A binder at this site has to cover exposed aromatic and aliphatic side chains while accommodating the acidic residues scattered among them, on a surface assembled from helices, strands and loops. The target was a DUF2693 domain-containing protein from Prevotella sp., possibly a single domain of it, and the binder was a nanobody (VHH). Binding was never measured, and every structure and outcome below is a computed prediction.

Target sequence: MMSKTISIQTDESRRMMSSWTLELANWLMSEKDMTRREAFLKAHLVRRLLDGLGQGVVVFQYRKENGEIRQARGTLCPGVSEDFDHYEYKRDDSDAFSCADERGVYVYFDLDRRAFRSFAAWRLVEVITEN

Starting nanobody: QVQLVESGGGLVQAGGSLRLSCAASGFSISFSLSHWYRQAPGKEREWVAAINSGGSRTHYADSVKGRFTISRDNAKNTVYLQMNSLKPEDTAVYYCNVIDPFALDGKNFYWGQGTQVTVSS

The two are predicted to dock like this:
């Protein structure tokens, strides 16, 4: 494996069969100036959160744009919350939907706010519980 | 490029059945969550059914429970709504909604354009 071959293999993996985690990590390195180690740790943390949200309720923390740490209790799993299951999108928080179209920004249904909210991948701090 | 297209609607007599399809293109639904909604004339859009990415958890509005079944075929990139024992009050435009929590471009919410279901008495 020569240095030239390693570079070509990395580009091919990203172009042909990038895993979700690898693609997010590469984007974080490129666009958020993270080191390789930081980007991969963050991408794996985000992946763990999103997997958990699909399976049930997750308690997690992220930094808001204003710098404050928010602890959230969220889900994307049908059957765990009537508020989520019956959510009427006409009553969505416009900020959550506006942020959802931004790369690296992900949505969850906030059980305490009873509405969709979002967090930025590079601002995710911790996944506390995965119920 | 990225689309959800509903199909399978039509006119059916009360007591009949229809199967709606929601085919996704331009992204994979394998890790997505899906809902069906409907909107009758002059009414607000209402939630009908939900299914998780693996298909292991489903949930239904009380008005359709026992008559409608949501399902998915991830290999065909399609979500289904089997509607049995149809009633005139089921008449509506039916919409597919897909939530892709893993969208790398940040576009997490997709809506189809809808398919009309009309149930005659």
């Amino acid at each position: 494996m020569m240095s030239k071959t390693i570079s070509i293999q990395t580009d091919e993996s990203r172009r042909m069969m990038s895993s979700w985690t690898l693609e997010l990590a590469n984007w974080l390195m490129s666009e958020k100036d993270m080191t390789r180690r930081e980007a991969f740790l963050k991408a794996h943390l985000v992946r763990r959160l999103l997997d958990g949200l699909g399976q049930g309720v997750v308690v997690f923390q992220y930094r808001k744009e204003n710098g404050e740490i928010r602890q959230a209790r969220g889900t994307l799993c049908p059957g765990v919350s009537e508020d989520f299951d019956h959510y009427e999108y006409k009553r969505d928080d416009s900020d959550a939907f506006s942020c959802a179209d931004e790369r690296g920004v992900y949505v969850y249904f906030d059980l305490d706010r009873r509405a969709f909210r979002s967090f930025a991948a590079w601002r995710l701090v911790e996944v506390i519980t995965e119920n | 490029q990225v689309q959800l297209v509903e199909s399978g609607g039509g006119l059916v007599q009360a007591g009949g059945s229809l199967r709606l399809s929601c085919a996704a293109s331009g992204f994979s639904i394998s890790f997505s969550l899906s809902h069906w909604y409907r909107q009758a004339p002059g009414k607000e859009r209402e939630w009908v059914a939900a299914i998780n990415s693996g298909g292991s958890r489903t949930h239904y509005a009380d008005s359709v429970k026992g008559r409608f079944t949501i399902s998915r075929d991830n290999a065909k990139n399609t979500v289904y709504l089997q509607m049995n024992s149809l009633k005139p009050e089921d008449t509506a435009v039916y919409y597919c909604n897909v939530i892709d929590p893993f969208a790398l471009d940040g576009k997490n919410f997709y809506w189809g354009q809808g398919t009309q279901v009309t149930v005659s008495s």

Residues are numbered sequentially along each chain, without an antibody numbering scheme. In the starting model, the nanobody's framework and CDR2 lay along the target's C77–Y89 stretch, while CDR3 reached target W20, L50, F97, V107 and F116. A script chose the substitutions, applying each trial's changes to the best design so far.

## Trial 1: D105→L

Upon D105→L, the complex with the target was predicted to form less readily. Binder D105, in CDR3, had only grazed target D101, E102 and R103. With leucine, the nanobody could not be placed reliably, leaving no new contacts to examine. A purely nonpolar side chain may have been a poor match for these charged neighbours. The starting design was retained.

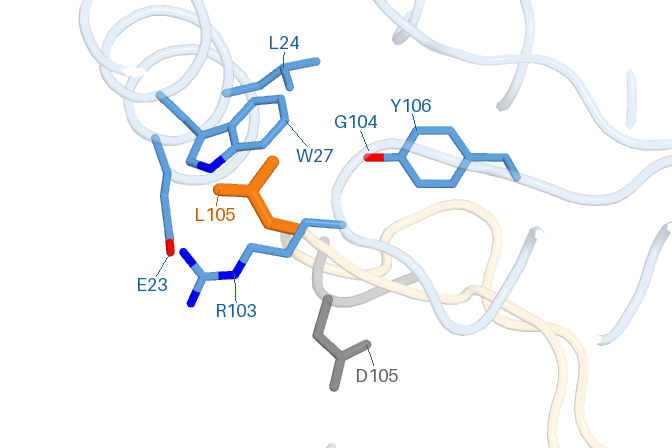
D105→L near target R103, G104 and Y106, with the old side chain in gray, the new one in orange and target residues in blue. Throughout, dashed lines are the polar contacts of just the one model drawn; only those that persist from model to model count as bonds in the text.

## Trial 2: G106→E

The G106→E variant was predicted to bind less strongly than the starting design and was set aside. Binder G106, in CDR3, had lightly brushed target A100–R103 and V105, and the variant's position on the target was uncertain. Glutamate may have been repelled by target D101 and E102, or the loop may have needed the backbone freedom of glycine.

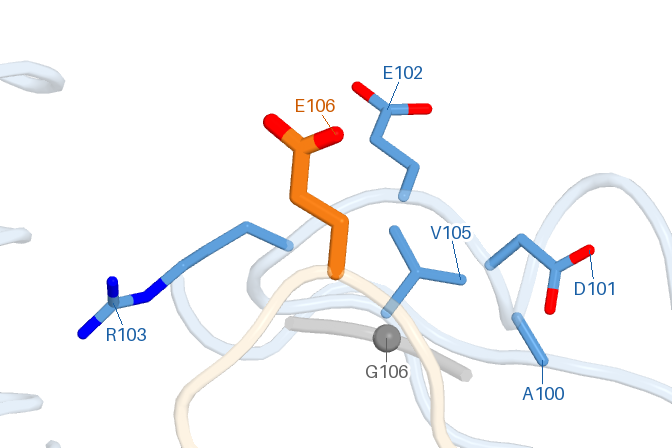
G106→E with target A100, D101, E102, R103 and V105.

## Trial 3: N108→S + F109→E

As for N108→S + F109→E, the binder was modelled to bind about as well as before. In CDR3, binder N108 had rested against target V107, whereas serine only skimmed F97, A100 and V107. Binder F109 had met target Y89, F97, V107 and F116, of which glutamate kept Y89 and F97. Placing a charge among these hydrophobic residues might have seemed costly, and the contacts did not explain why the pair was tolerated. Neither substitution was carried forward.

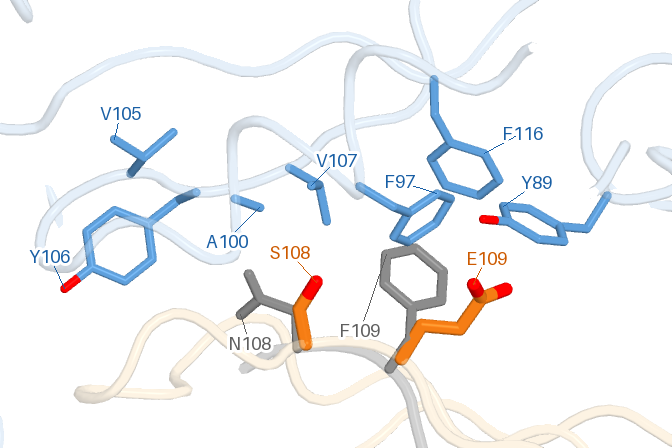
N108→S + F109→E with target Y89, F97, A100, V107 and F116.

## Trial 4: I99→V + K107→R

In the I99→V + K107→R variant, predicted recognition of the target was poorer. Both CDR3 residues had made only marginal contact, binder I99 with target Y89 and F116, and binder K107 with target A100 and D101. Although both substitutions were conservative, no dependable binding arrangement emerged. The loss could not be assigned to either one, and the starting design stood.

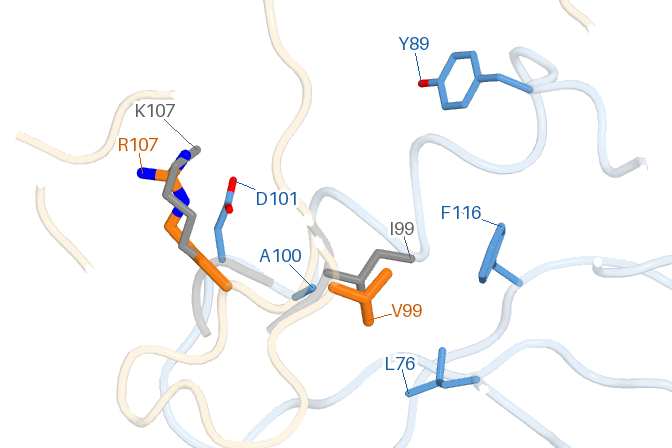
I99→V + K107→R with target Y89, A100, D101 and F116.

## Trial 5: L33→V + D105→Y

For L33→V + D105→Y, predicted binding moved sharply upward. In CDR1, binder L33 had leaned on target L76, and the shorter valine met P78 instead. In CDR3, binder Y105 held no consistent contact, where aspartate had grazed target D101–R103. Valine may have fitted more snugly against the proline ring, and removing a negative charge near target D101 and E102 may have helped, although that removal had not sufficed with leucine in trial 1. Neither substitution could be credited alone. Both were kept, and this became the best design so far.

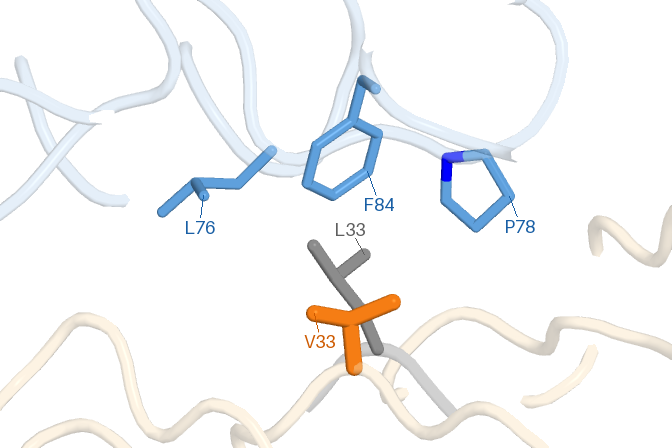
L33→V with target L76, P78 and F84.

## Trial 6: P101→L

Upon P101→L, the complex was predicted to form far less readily. Binder P101, in CDR3, had sat against target L76. Leucine kept that contact, reached target G54 and made a backbone hydrogen bond to target R47, but the nanobody shifted on the target. Binder I99 gained target L76, binder A103 made a backbone hydrogen bond to target Y106, and binder F102 gained target M16 while losing L50. In this sequence, proline's rigidity may have been needed to hold the loop in place, and the new contacts apparently did not compensate. The substitution was rejected.

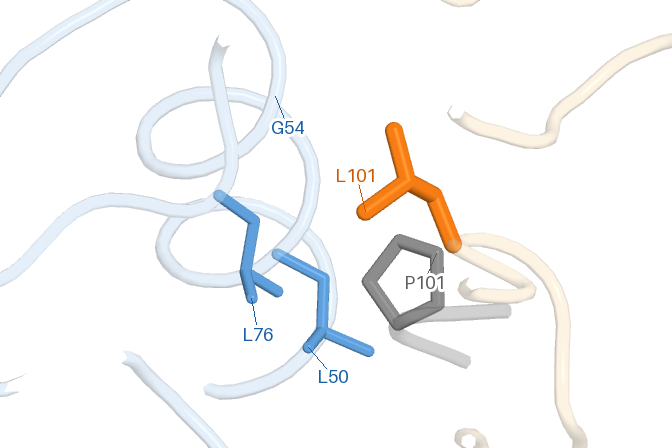
P101→L with target L50, G54 and L76.

## Trial 7: V33→D

The V33→D variant was predicted to bind far less strongly than the best design so far. Binder V33 had lain against target P78, and with aspartate the model found no reliable placement. Both leucine and valine had found nonpolar partners here, so the likely cost was that of stripping water from a carboxylate in a hydrophobic setting. Valine was retained.

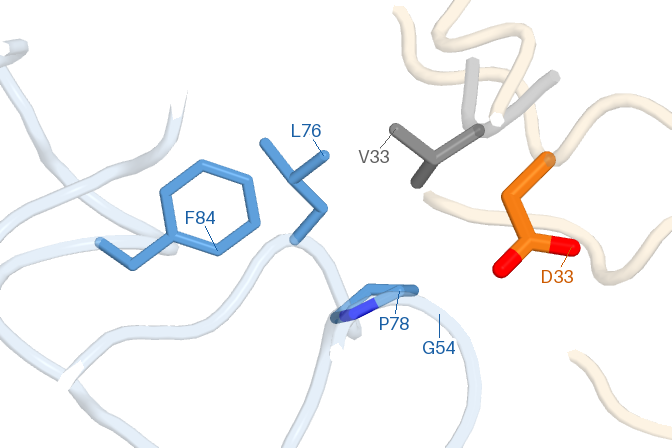
V33→D with target L76, P78 and F84.

## Trial 8: S28→R

As for S28→R, the binder ended up with much worse predicted binding. Binder S28, in CDR1, had made only glancing contact with target M16, and arginine found no lasting partner. These contacts did not account for so large a loss, and serine was kept.

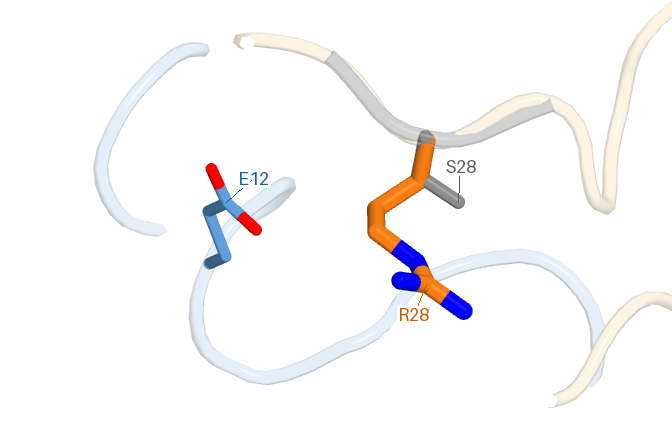
S28→R with target E12, the old binder laid onto the new pose.

## Trial 9: N108→H

In the N108→H variant, predicted recognition of the target was better. Histidine preserved the contact that binder N108 had made with target V107 and added a hydrogen bond to the backbone of target A100. Nearby, binder L104 gained contacts with target E23 and L24, and binder Y105 settled against target R103. The imidazole ring probably suited this spot because it can lie against a nonpolar side chain while bonding to the backbone. This variant became the best design so far.

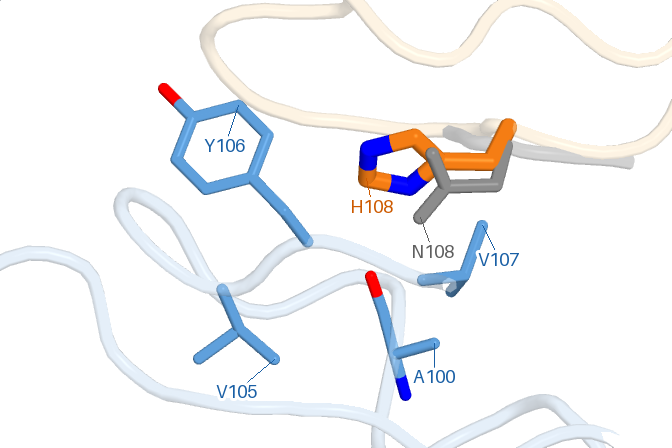
N108→H with target A100, V105, Y106 and V107.

## Trial 10: H108→M

For H108→M, the direction of predicted binding was downward. Methionine touched target Y106 and V107 but lacked histidine's hydrogen bond to the A100 backbone. Binder I99 also lost target F116, and binder L104 lost target E23 and L24. Together with trial 9, this suggested that hydrophobic contact alone could not replace the polar anchor. Histidine was retained.

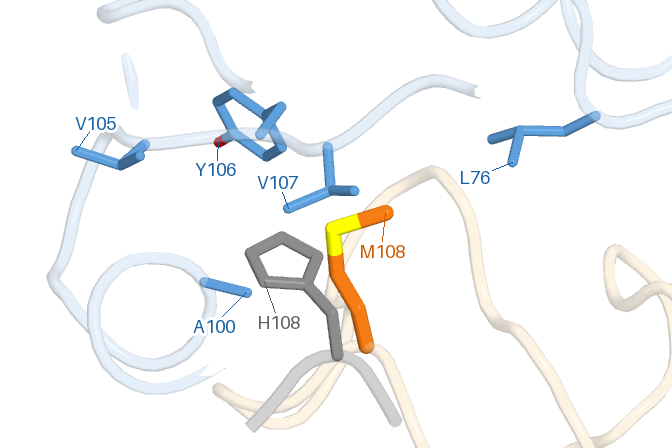
H108→M with target A100, Y106 and V107.

## Trial 11: F102→Y

Upon F102→Y, the complex was predicted to form about as readily as before. Binder F102, in CDR3, had nestled among target M17, W20, L50 and D51, with a backbone hydrogen bond to W20. Tyrosine kept that bond and the nonpolar contacts, and now hydrogen-bonded to D51. Binder R57 gained a hydrogen bond to the target P78 backbone, and binder E44 no longer lay close to the like-charged target E88, but binder L104 lost target E23 and L24. The shared aromatic ring seemed to supply what mattered, and phenylalanine stayed.

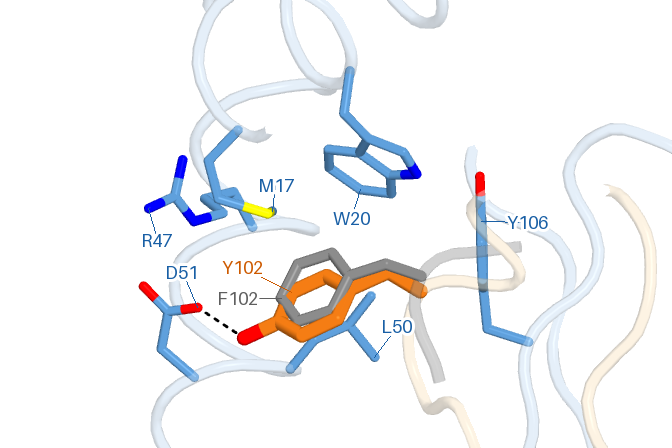
F102→Y with target M17, W20, L50 and D51.

## Trial 12: Y105→R

The Y105→R variant was predicted to bind about as strongly as the best design so far. Binder Y105 had rested on target R103, whereas arginine only brushed D101 and R103. The tyrosine contact therefore appeared dispensable, and a positive charge brought no evident benefit among these mixed charges. Tyrosine was kept.

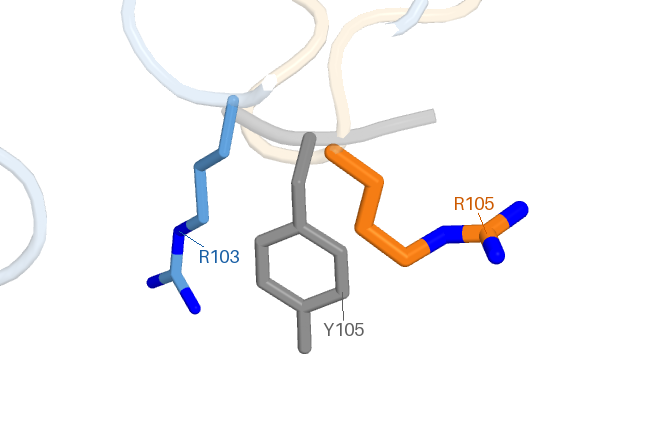
Y105→R with target R103.

## Trial 13: Y105→H

As for Y105→H, the binder was expected to bind about as well as before, and the substitution was not adopted. Histidine likewise exchanged tyrosine's contact with target R103 for a slight touch on D101 and R103. This position probably sat at the rim of the interface, where several side chains with polar groups served equally.

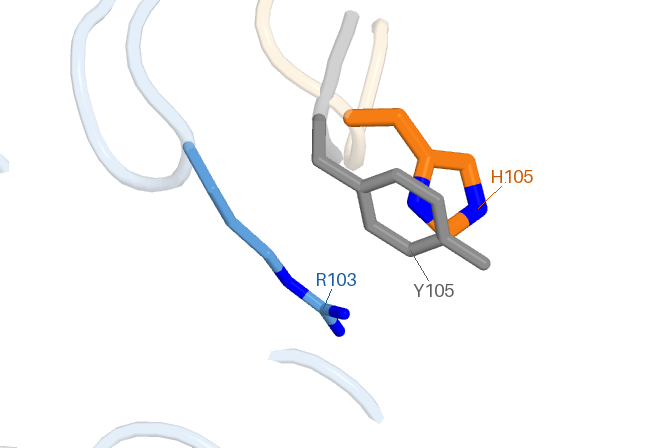
Y105→H with target R103.

## Trial 14: P101→L

In the P101→L variant, now made with H108 present, predicted recognition of the target was better. Leucine met target L76, as proline had. Binder H108 gained a hydrogen bond to target D101, while binder L104 lost target E23 and L24 and binder Y105 lost target R103. The only sequence difference from the heavy loss in trial 6 was N108→H. Histidine may have anchored CDR3 well enough for the freedom gained by removing proline to allow a local adjustment without displacing the nanobody. This became the best design so far.

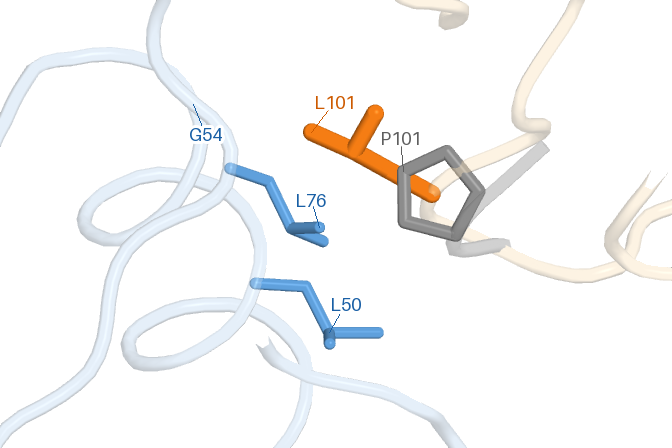
P101→L with target L50, G54 and L76.

## Trial 15: F109→L

For F109→L, predicted binding showed no clear movement in either direction. Leucine kept binder F109's contacts with target Y89 and F97 but lost V107 and F116. Binder H108 gained target F97 and lost its hydrogen bond to target D101, and binder I99 lost target F84. As in trial 3, reaching Y89 and F97 appeared sufficient at this position. Phenylalanine was retained.

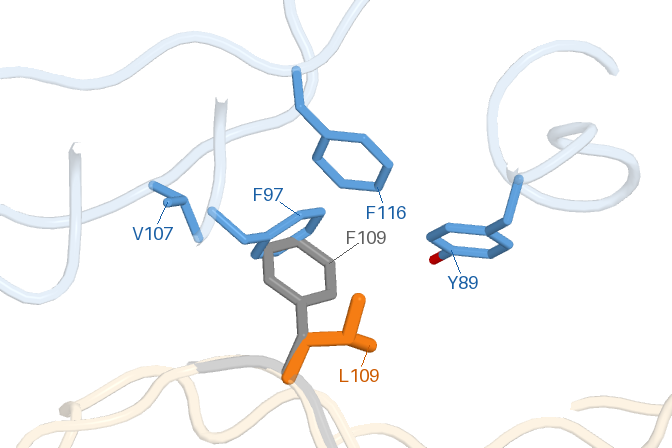
F109→L with target Y89, F97, V107 and F116.

## The final design

The best design overall came from trial 14 and carried L33→V + P101→L + D105→Y + N108→H. It was predicted to bind far better than the starting nanobody, with a confidently modelled interface.

Final nanobody: QVQLVESGGGLVQAGGSLRLSCAASGFSISFSVSHWYRQAPGKEREWVAAINSGGSRTHYADSVKGRFTISRDNAKNTVYLQMNSLKPEDTAVYYCNVIDLFALYGKHFYWGQGTQVTVSS

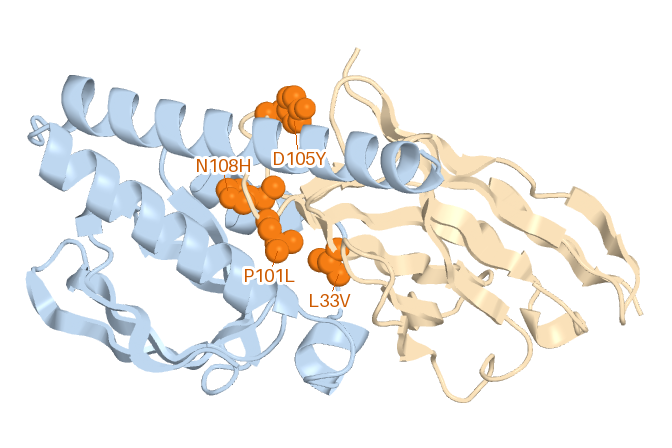
The whole final complex, with the target in pale blue, the binder in pale orange and side chains differing from the start as orange spheres.

## What the predictions favor

The predictions favored a small nonpolar side chain at binder 33 against target P78, and an aromatic ring at binder 102 among target M17, W20 and L50. At binder 108 they favored histidine, which lay against target V107 and hydrogen-bonded to D101 and the backbone of A100 and V105. Leucine at binder 101, against target L76, was favored only once that histidine was present.

Binder 109 met target Y89 and F97 but did not need to be aromatic, and binder 105 accepted tyrosine, arginine or histidine. Binder Y37 and W47 hydrogen-bonded to the backbone of target Y87 and D85, respectively, and binder W111 covered target Y89, although none of these framework residues was varied.

The predictions argued against aspartate at binder 33, arginine at 28, glutamate at 106 and methionine at 108, and, in the starting sequence, against leucine at 105 and the pair I99→V + K107→R. Overall, they favored nonpolar side chains on the target's hydrophobic patches, with CDR3 secured by hydrogen bonds around target A100 and D101.